# A nanobody on the helical face of an AraC domain protein

The surface covered by this nanobody was built from helices of an AraC domain transcriptional regulator from Eubacteriales Family XIII. Incertae Sedis. It mixed glutamates and basic residues with alanines and aromatic rings.

Target sequence, possibly one domain of the protein: MATLYDKNYELPKGCYGLTKPTYIVVTARIRAYPEFKRKIARIDDKSEINLTEDDILAKNCMQAFVDAIEAGTAWISEEYREPIWKYAIKHYEHGVTWEDIAEEYHYSSSHLRLQYVKFVYGVAFELGEII

Starting nanobody (VHH): QVQLQESGGGLVQAGSSLRLACAATGSTSGIRIMGWYRQAPGKQRGMVAIINSSGVTEYADSVKGRFTISRDNAKNTVYLQMNSLKPEDTATYYCHAEQPNFEGDTLKTYNYWGQGTQVTVSS

The predicted pose of the binder on its target:
């Protein structure tokens, strides 16, 4: 797991409210985005007769996480949104590394890691997790 | 397909105020950032003010304290309140919107521009 406090890493300006526990929790939520999308899709495929109250509650909860994660991309500088999103979605389930992204998009991994911290901060903000 | 329509420009004297409005129509769901840019003849277009869907704003240094951006999400409209106008504020003001499209591991951001509204500030 990438940590907020890598030895040569500083928090980007404007991200000082992001604690390590919050970073860990929010990163885990971001990693679950593909699963949230799949579960929501399964619920949406149910007929109204098979749709339960528990399904509706679960969908609303997962949709709130989906919405916050998507909104968090606005905190990323525009030119980095594509590579950061690809990393965020593919890292956990498909093993994509920062080196893979850096090579594909021709950015330094240090710049990408800084932008990822902005993304995590943005998602935390949208979730109401910034104190 | 998003269309942006600016209004509220005009000719005013220095020290006056103007309020610009920009209405977004069409497929407006998911617009995350809206803003105002300006361009004087012979200059590059530059950011004036931007606001995201959560109400977080950013301003160019030259307009801080004088201009205020706000957003009415129900009307898909952003406003720019311009106070204490200076001749240096003379420009064509363009509305801008960013709309992300999320498809699996791919995120593409679409940028939309209005046709512009002229603001002229005489000394």
């Amino acid at each position: 797991m990438a940590t907020l406090y890598d030895k040569n890493y500083e928090l980007p300006k404007g991200c000082y409210g992001l604690t390590k526990p919050t970073y860990i929790v929010v990163t885990a939520r971001i990693r679950a985005y593909p699963e949230f999308k799949r579960k929501i899709a399964r619920i949406d495929d149910k007929s109204e007769i098979n749709l339960t109250e528990d399904d509706i509650l679960a969908k609303n909860c997962m949709q709130a996480f989906v919405d916050a994660i998507e909104a968090g991309t606005a905190w990323i500088s525009e030119e980095y949104r594509e590579p950061i999103w690809k990393y965020a979605i593919k890292h956990y389930e498909h093993g994509v590394t920062w080196e893979d992204i850096a090579e594909e998009y021709h950015y330094s991994s240090s710049h990408l890691r800084l932008q990822y911290v902005k993304f995590v901060y943005g998602v935390a903000f949208e979730l109401g997790e910034i104190i | 397909q998003v269309q942006l329509q600016e209004s509220g420009g005009g000719l005013v004297q220095a020290g006056s105020s103007l309020r610009l409005a920009c209405a977004a129509t069409g497929s407006t769901s998911g617009i995350r950032i809206m803003g105002w840019y300006r361009q004087a003849p012979g200059k590059q277009r530059g950011m004036v003010a931007i606001i995201n869907s959560s109400g977080v704003t950013e301003y160019a240094d030259s307009v801080k304290g004088r201009f205020t951006i706000s957003r009415d999400n129900a009307k898909n409209t952003v406003y720019l309140q311009m106070n204490s106008l200076k001749p240096e504020d003379t420009a064509t003001y363009y509305c801008h919107a960013e709309q992300p499209n999320f498809e699996g591991d791919t995120l593409k951001t679409y940028n939309y521009w209005g046709q512009g509204t002229q603001v002229t500030v005489s000394s």

Residues are numbered sequentially along each chain, not by an antibody scheme. All structures and binding effects here are computational estimates that only experiment could confirm. Each round made one substitution in the baseline, the best design up to that point.

## CDR3 along the Trp85 helix

The first round, K108E, gave a predicted binder about as good as the starting design, which remained the baseline. The binder's Lys108 had formed a salt bridge with the target's Glu82, whereas glutamate found no lasting partner. That even a charge reversal was tolerated suggested that this pair contributed little.

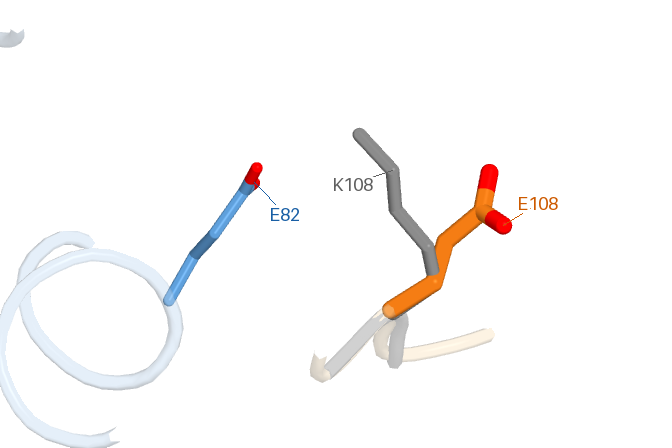
K108E near the target's Glu82, with the old side chain in gray, the new one in orange and target residues in blue. In every panel, a dashed line is a polar contact in that particular model; the discussion ignores those that don't recur across predictions.

D105F produced a far poorer predicted binder. The binder's Asp105 had rested against the target's Ile89 and Lys90, pairing with the lysine's charge. With phenylalanine, the complex could not be modelled reliably. A bulky, nonpolar ring may have been hard to accommodate in place of a short polar group.

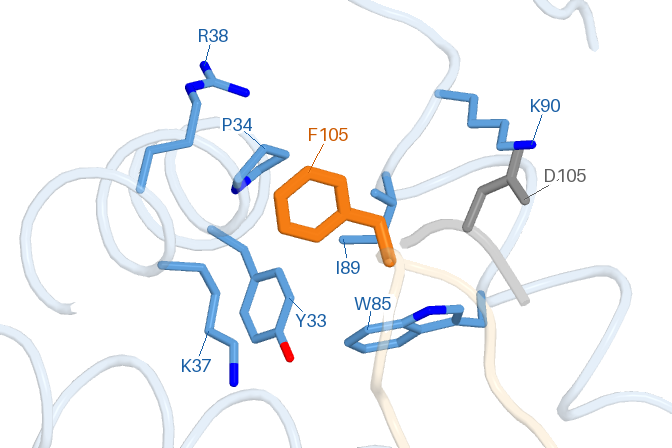
D105F with the target's Tyr33, Trp85, Ile89 and Lys90.

With D105T, the nanobody was a poorer predicted binder, and Asp105 stayed. Threonine still touched the target's Ile89 but lost Lys90. A backbone hydrogen bond to the target's Trp85 now came from residue 105 instead of the binder's Gly104, hinting that the branched side chain had disturbed the loop.

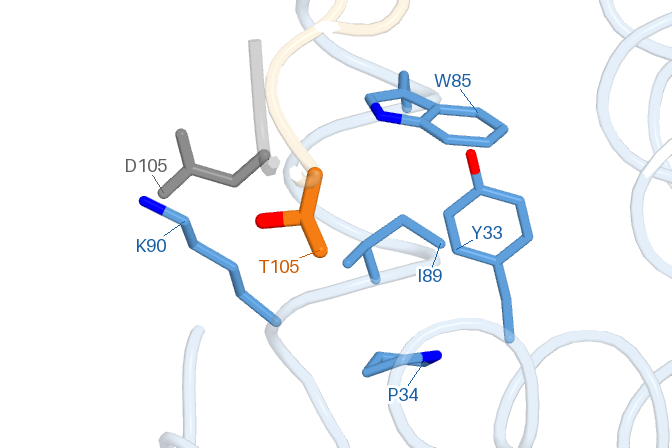
D105T beside the target's Trp85, Ile89 and Lys90.

F102E made a much poorer predicted binder. The binder's Phe102 had lain against the target's Glu70, Thr73 and Trp85, and the variant had no dependable placement. Glutamate removed a broad nonpolar face and would have brought negative charge near Glu70, both plausible costs.

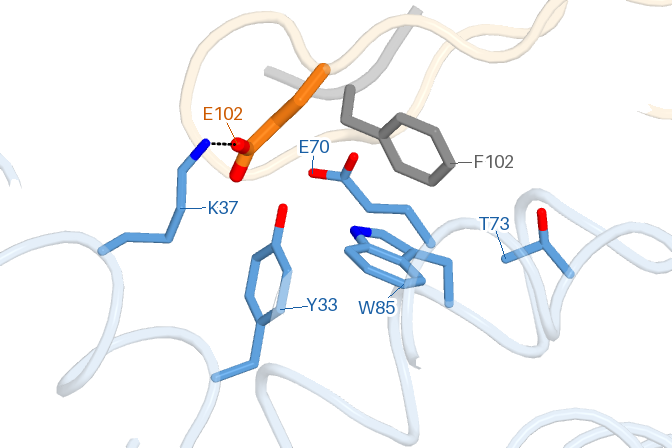
F102E among the target's Glu70, Thr73 and Trp85.

## CDR1 opposite Glu70 and Ala71

A far poorer predicted binder came from R32W. In CDR1, the binder's Arg32 had formed a salt bridge with the target's Glu70 and leaned on Ala71. Tryptophan left the binding geometry uncertain, perhaps because its rigid double ring was too wide for the site.

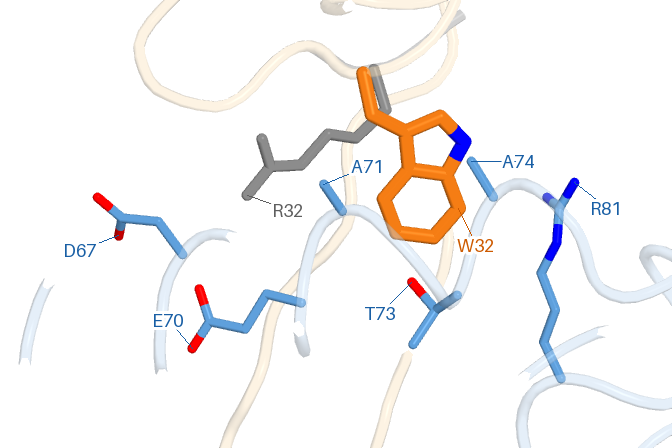
R32W near the target's Asp67, Glu70, Ala71 and Ala74.

The smaller substitution R32V yielded a poorer predicted binder, so arginine was retained. Valine touched the target's Ala74 but appeared too short to reach Glu70 and Ala71. In CDR3, Gly104 also lost its hydrogen bond to the target's Trp85, and Asp105 its contact with Ile89.

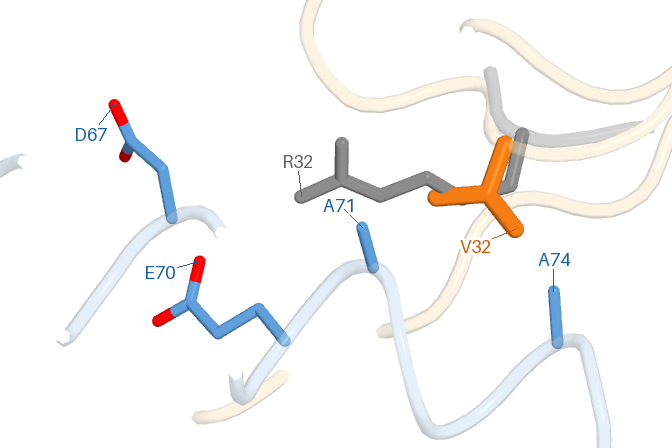
R32V with the target's Glu70, Ala71 and Ala74.

## CDR2 at Glu126

The S54N variant was a poorer predicted binder. Asparagine preserved the hydrogen bond from the binder's Ser54 to the target's Glu126, but the nanobody shifted. Its Ile33 gained contact with the target's Tyr5, and its Glu98 moved away from the like-charged Glu78. However, Arg32 left the target's Ala71 and Val56 left Trp75. Accommodating the longer side chain apparently cost useful packing elsewhere.

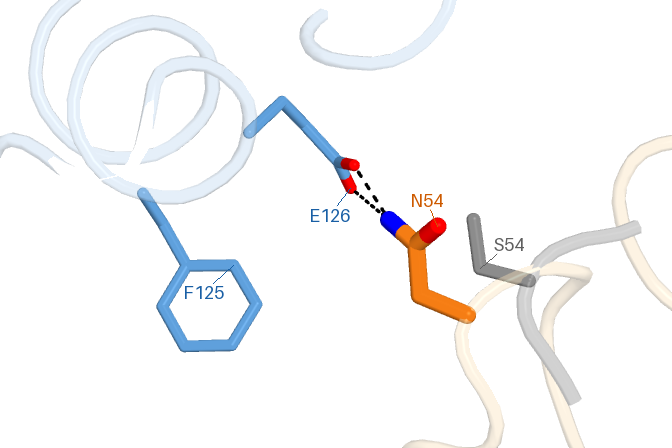
S54N beside the target's Phe125 and Glu126.

## Between Thr73 and Trp85

F102H resulted in a far poorer predicted binder, and was discarded. The contacts of the binder's Phe102 with the target's Glu70, Thr73 and Trp85 gave way to a complex too uncertain to interpret. Histidine is aromatic but smaller and more polar, so a ring alone did not seem sufficient.

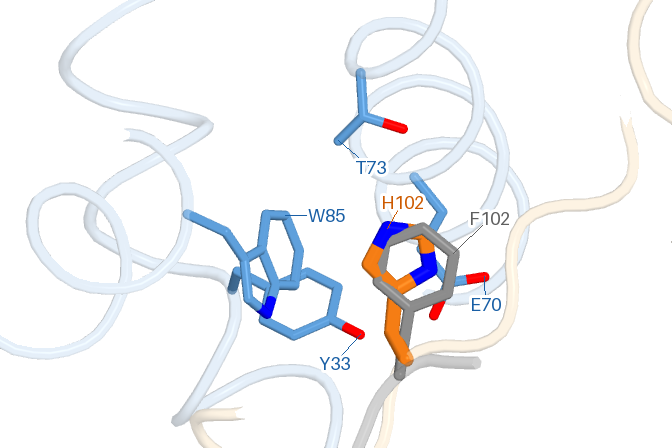
F102H with the target's Tyr33, Glu70, Thr73 and Trp85.

## CDR2 around Trp75

N52L gave a better predicted binder and became the baseline. The binder's Asn52 had only grazed the target's Trp75, while leucine settled against both Trp75 and Ala74. A hydrocarbon side chain probably suited this nonpolar patch better than an amide, enough to outweigh the loss of the hydrogen bond between the binder's Ser54 and the target's Glu126.

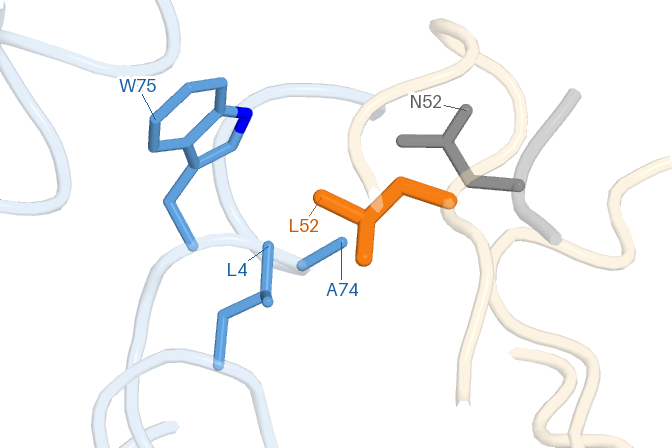
N52L near the target's Leu4, Ala74 and Trp75.

On this baseline, I50H was neither a better nor a poorer predicted binder to any clear degree, and was not kept. At this CDR2 position, neither isoleucine nor histidine engaged the target consistently, which probably explained the indifference.

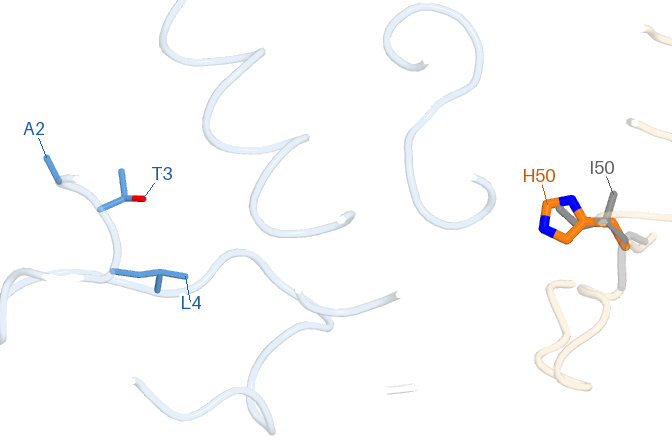
I50H with the target's Ala2, Thr3 and Leu4.

S54L left the nanobody a poorer predicted binder. The binder's Ser54 now only brushed the target's Trp75, Phe125 and Glu126, and leucine pressed against Glu126, setting hydrocarbon beside an acidic residue. Taken with S54N, this suggested that the position favored a small side chain.

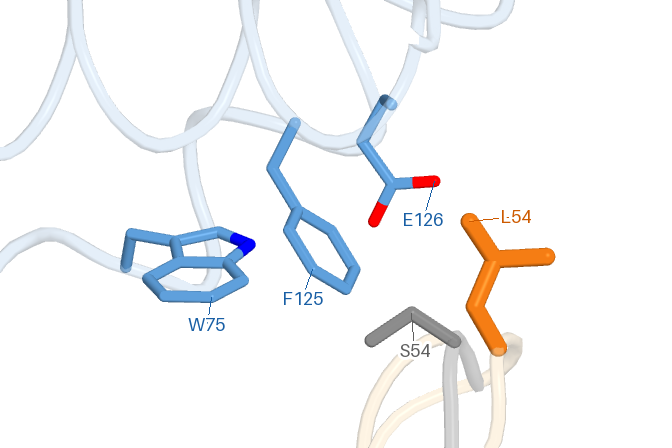
S54L beside the target's Trp75, Phe125 and Glu126.

## CDR3 at Ile89 and Lys90

D105N gave a comparable predicted binder, and aspartate remained. The nanobody shifted, and Asn105 gave up the target's Ile89 and Lys90 while taking over the backbone hydrogen bond to Trp85 from Gly104. The binder's Asn111 also lost its hydrogen bond to the target's Glu78.

The salt bridge to Lys90 thus seemed dispensable, at least with Leu52 present. An aspartate-like shape may have mattered more than charge, although the contacts did not explain why asparagine fared better than threonine.

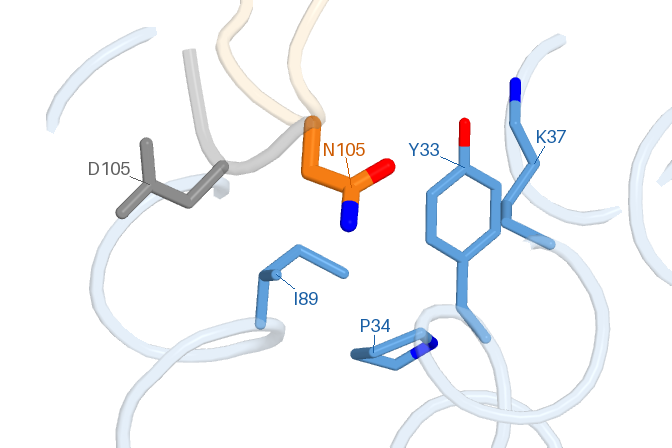
D105N near the target's Tyr33, Lys37 and Ile89, with the old binder overlaid on the new pose.

## CDR1 and CDR3 along the Glu70 helix

With R32Y, the design became a better predicted binder, and tyrosine joined Leu52 in the baseline. The binder's Arg32 had by then been touching only the target's Ala71, without its original salt bridge. Tyrosine covered both Glu70 and Ala71. Its single ring plausibly offered more reach than valine and less bulk than tryptophan, though those had been tested before N52L.

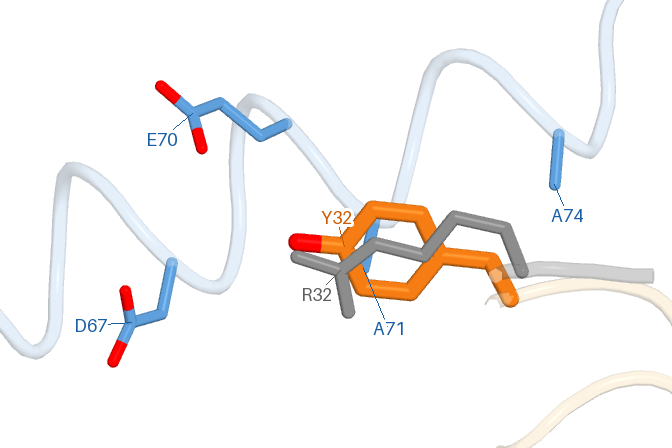
R32Y with the target's Asp67, Glu70, Ala71 and Ala74.

P100Y, in CDR3, was a poorer predicted binder and was set aside. The binder's Pro100 had made no persistent contact, whereas tyrosine met the target's Thr73, Ala74 and Arg81 and hydrogen-bonded to the arginine. These added contacts did not explain the decline. Proline restricts the backbone and may have helped shape the loop.

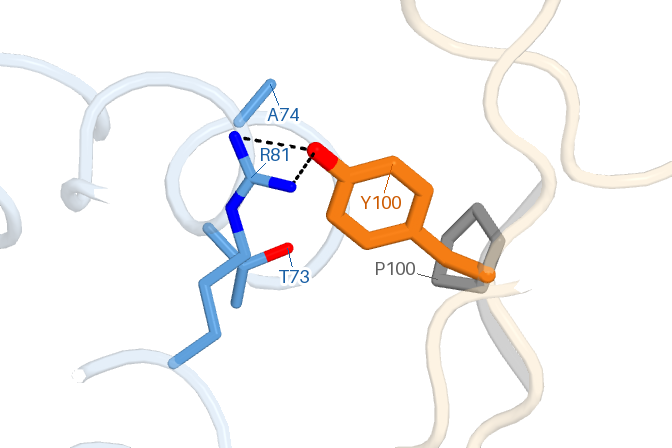
P100Y against the target's Thr73, Ala74 and Arg81.

A better predicted binder emerged from G30K, which was carried forward. The binder's Gly30 had had no regular partner, but lysine reached from CDR1 to form a salt bridge with the target's Glu70. The likely benefit was that Glu70 again had a positive partner, while Tyr32 kept its packing.

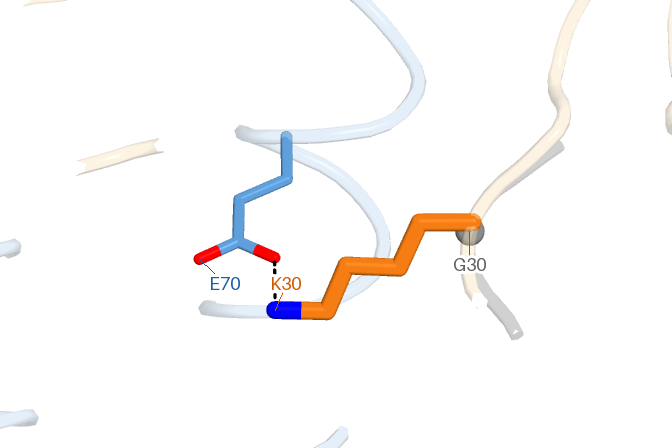
G30K beside the target's Glu70.

Repeated with Lys30 present, P100Y gave a roughly equivalent predicted binder, so proline stayed. Unlike proline, tyrosine again touched the target's Thr73, Ala74 and Arg81, with the same hydrogen bond. The contacts did not reveal why the penalty had disappeared, but in neither setting did the extra interactions bring a gain.

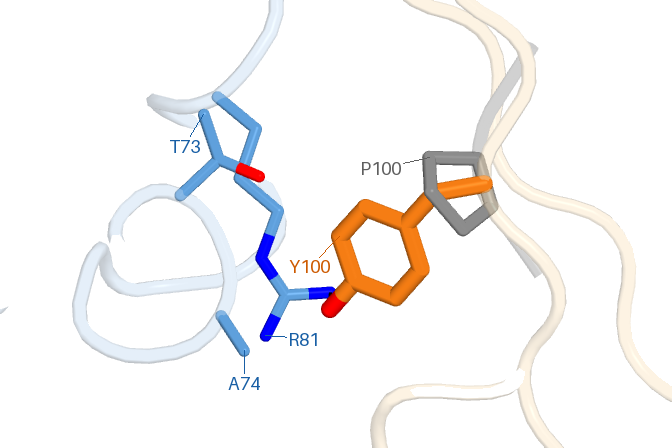
P100Y in the Lys30 design, with the target's Thr73, Ala74 and Arg81.

F102L turned the baseline into a far poorer predicted binder. Of the three target residues touched by the binder's Phe102, leucine kept Trp85 and lost Glu70 and Thr73. The binder's Lys30 lay more closely against Glu70 but also approached the target's like-charged Lys37. Together with the glutamate and histidine variants, this implied a need for a side chain both broad and nonpolar.

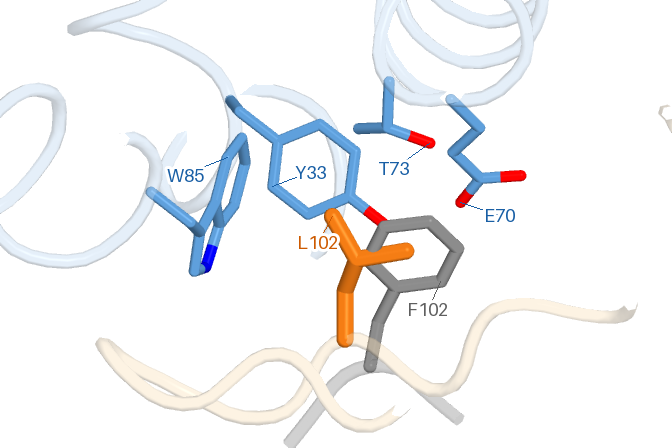
F102L among the target's Tyr33, Glu70, Thr73 and Trp85.

The reversion Y32R produced a much poorer predicted binder, and tyrosine was retained. The binder's Tyr32 had covered the target's Glu70 and Ala71, whereas arginine touched only Ala71 and formed no salt bridge. With Lys30 nearby to pair with Glu70, a second positive charge apparently could not replace the ring's packing.

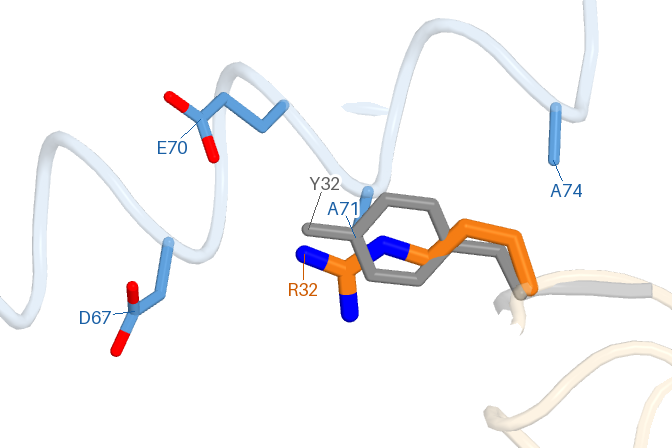
Y32R near the target's Asp67, Glu70, Ala71 and Ala74.

## The interface as a whole

The best design combined N52L, R32Y and G30K. It was a far better predicted binder than the starting nanobody, and its interface was modelled with confidence.

Final sequence: QVQLQESGGGLVQAGSSLRLACAATGSTSKIYIMGWYRQAPGKQRGMVAIILSSGVTEYADSVKGRFTISRDNAKNTVYLQMNSLKPEDTATYYCHAEQPNFEGDTLKTYNYWGQGTQVTVSS

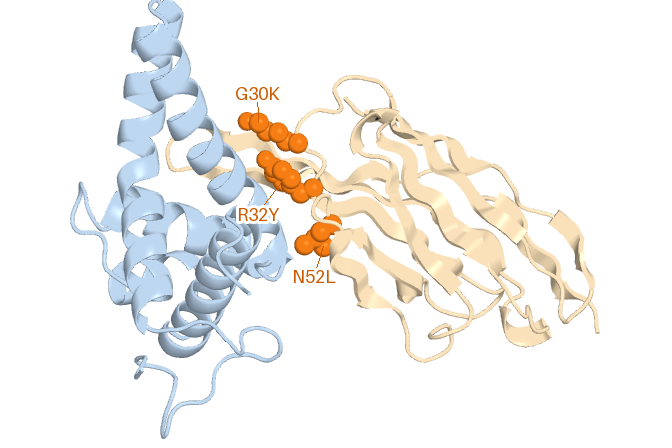
The final complex, with the target in pale blue, the binder in pale orange and side chains that differ from the start as orange spheres.

The predictions favored phenylalanine at binder position 102, spanning the target's Glu70, Thr73 and Trp85. In CDR1, they favored tyrosine at 32 over the target's Glu70 and Ala71, with lysine at 30 supplying the countercharge. In CDR2, they favored nonpolar leucine at 52 against the target's Ala74 and Trp75, and a small serine at 54 beside Phe125. Position 105 accepted aspartate or asparagine. The binder's Ile33, Val56, Glu98, Gly104, Leu107 and Asn111 also made contacts but were never varied.

The predictions weighed against a smaller or more polar residue at 102, tryptophan or valine at 32, a larger residue at 54, and phenylalanine or threonine at 105. The substitutions tried at 50, 100 and 108 offered no advantage. Overall, the modelled target favored well-fitted side chains on its alanines and tryptophans, together with a positive partner for Glu70.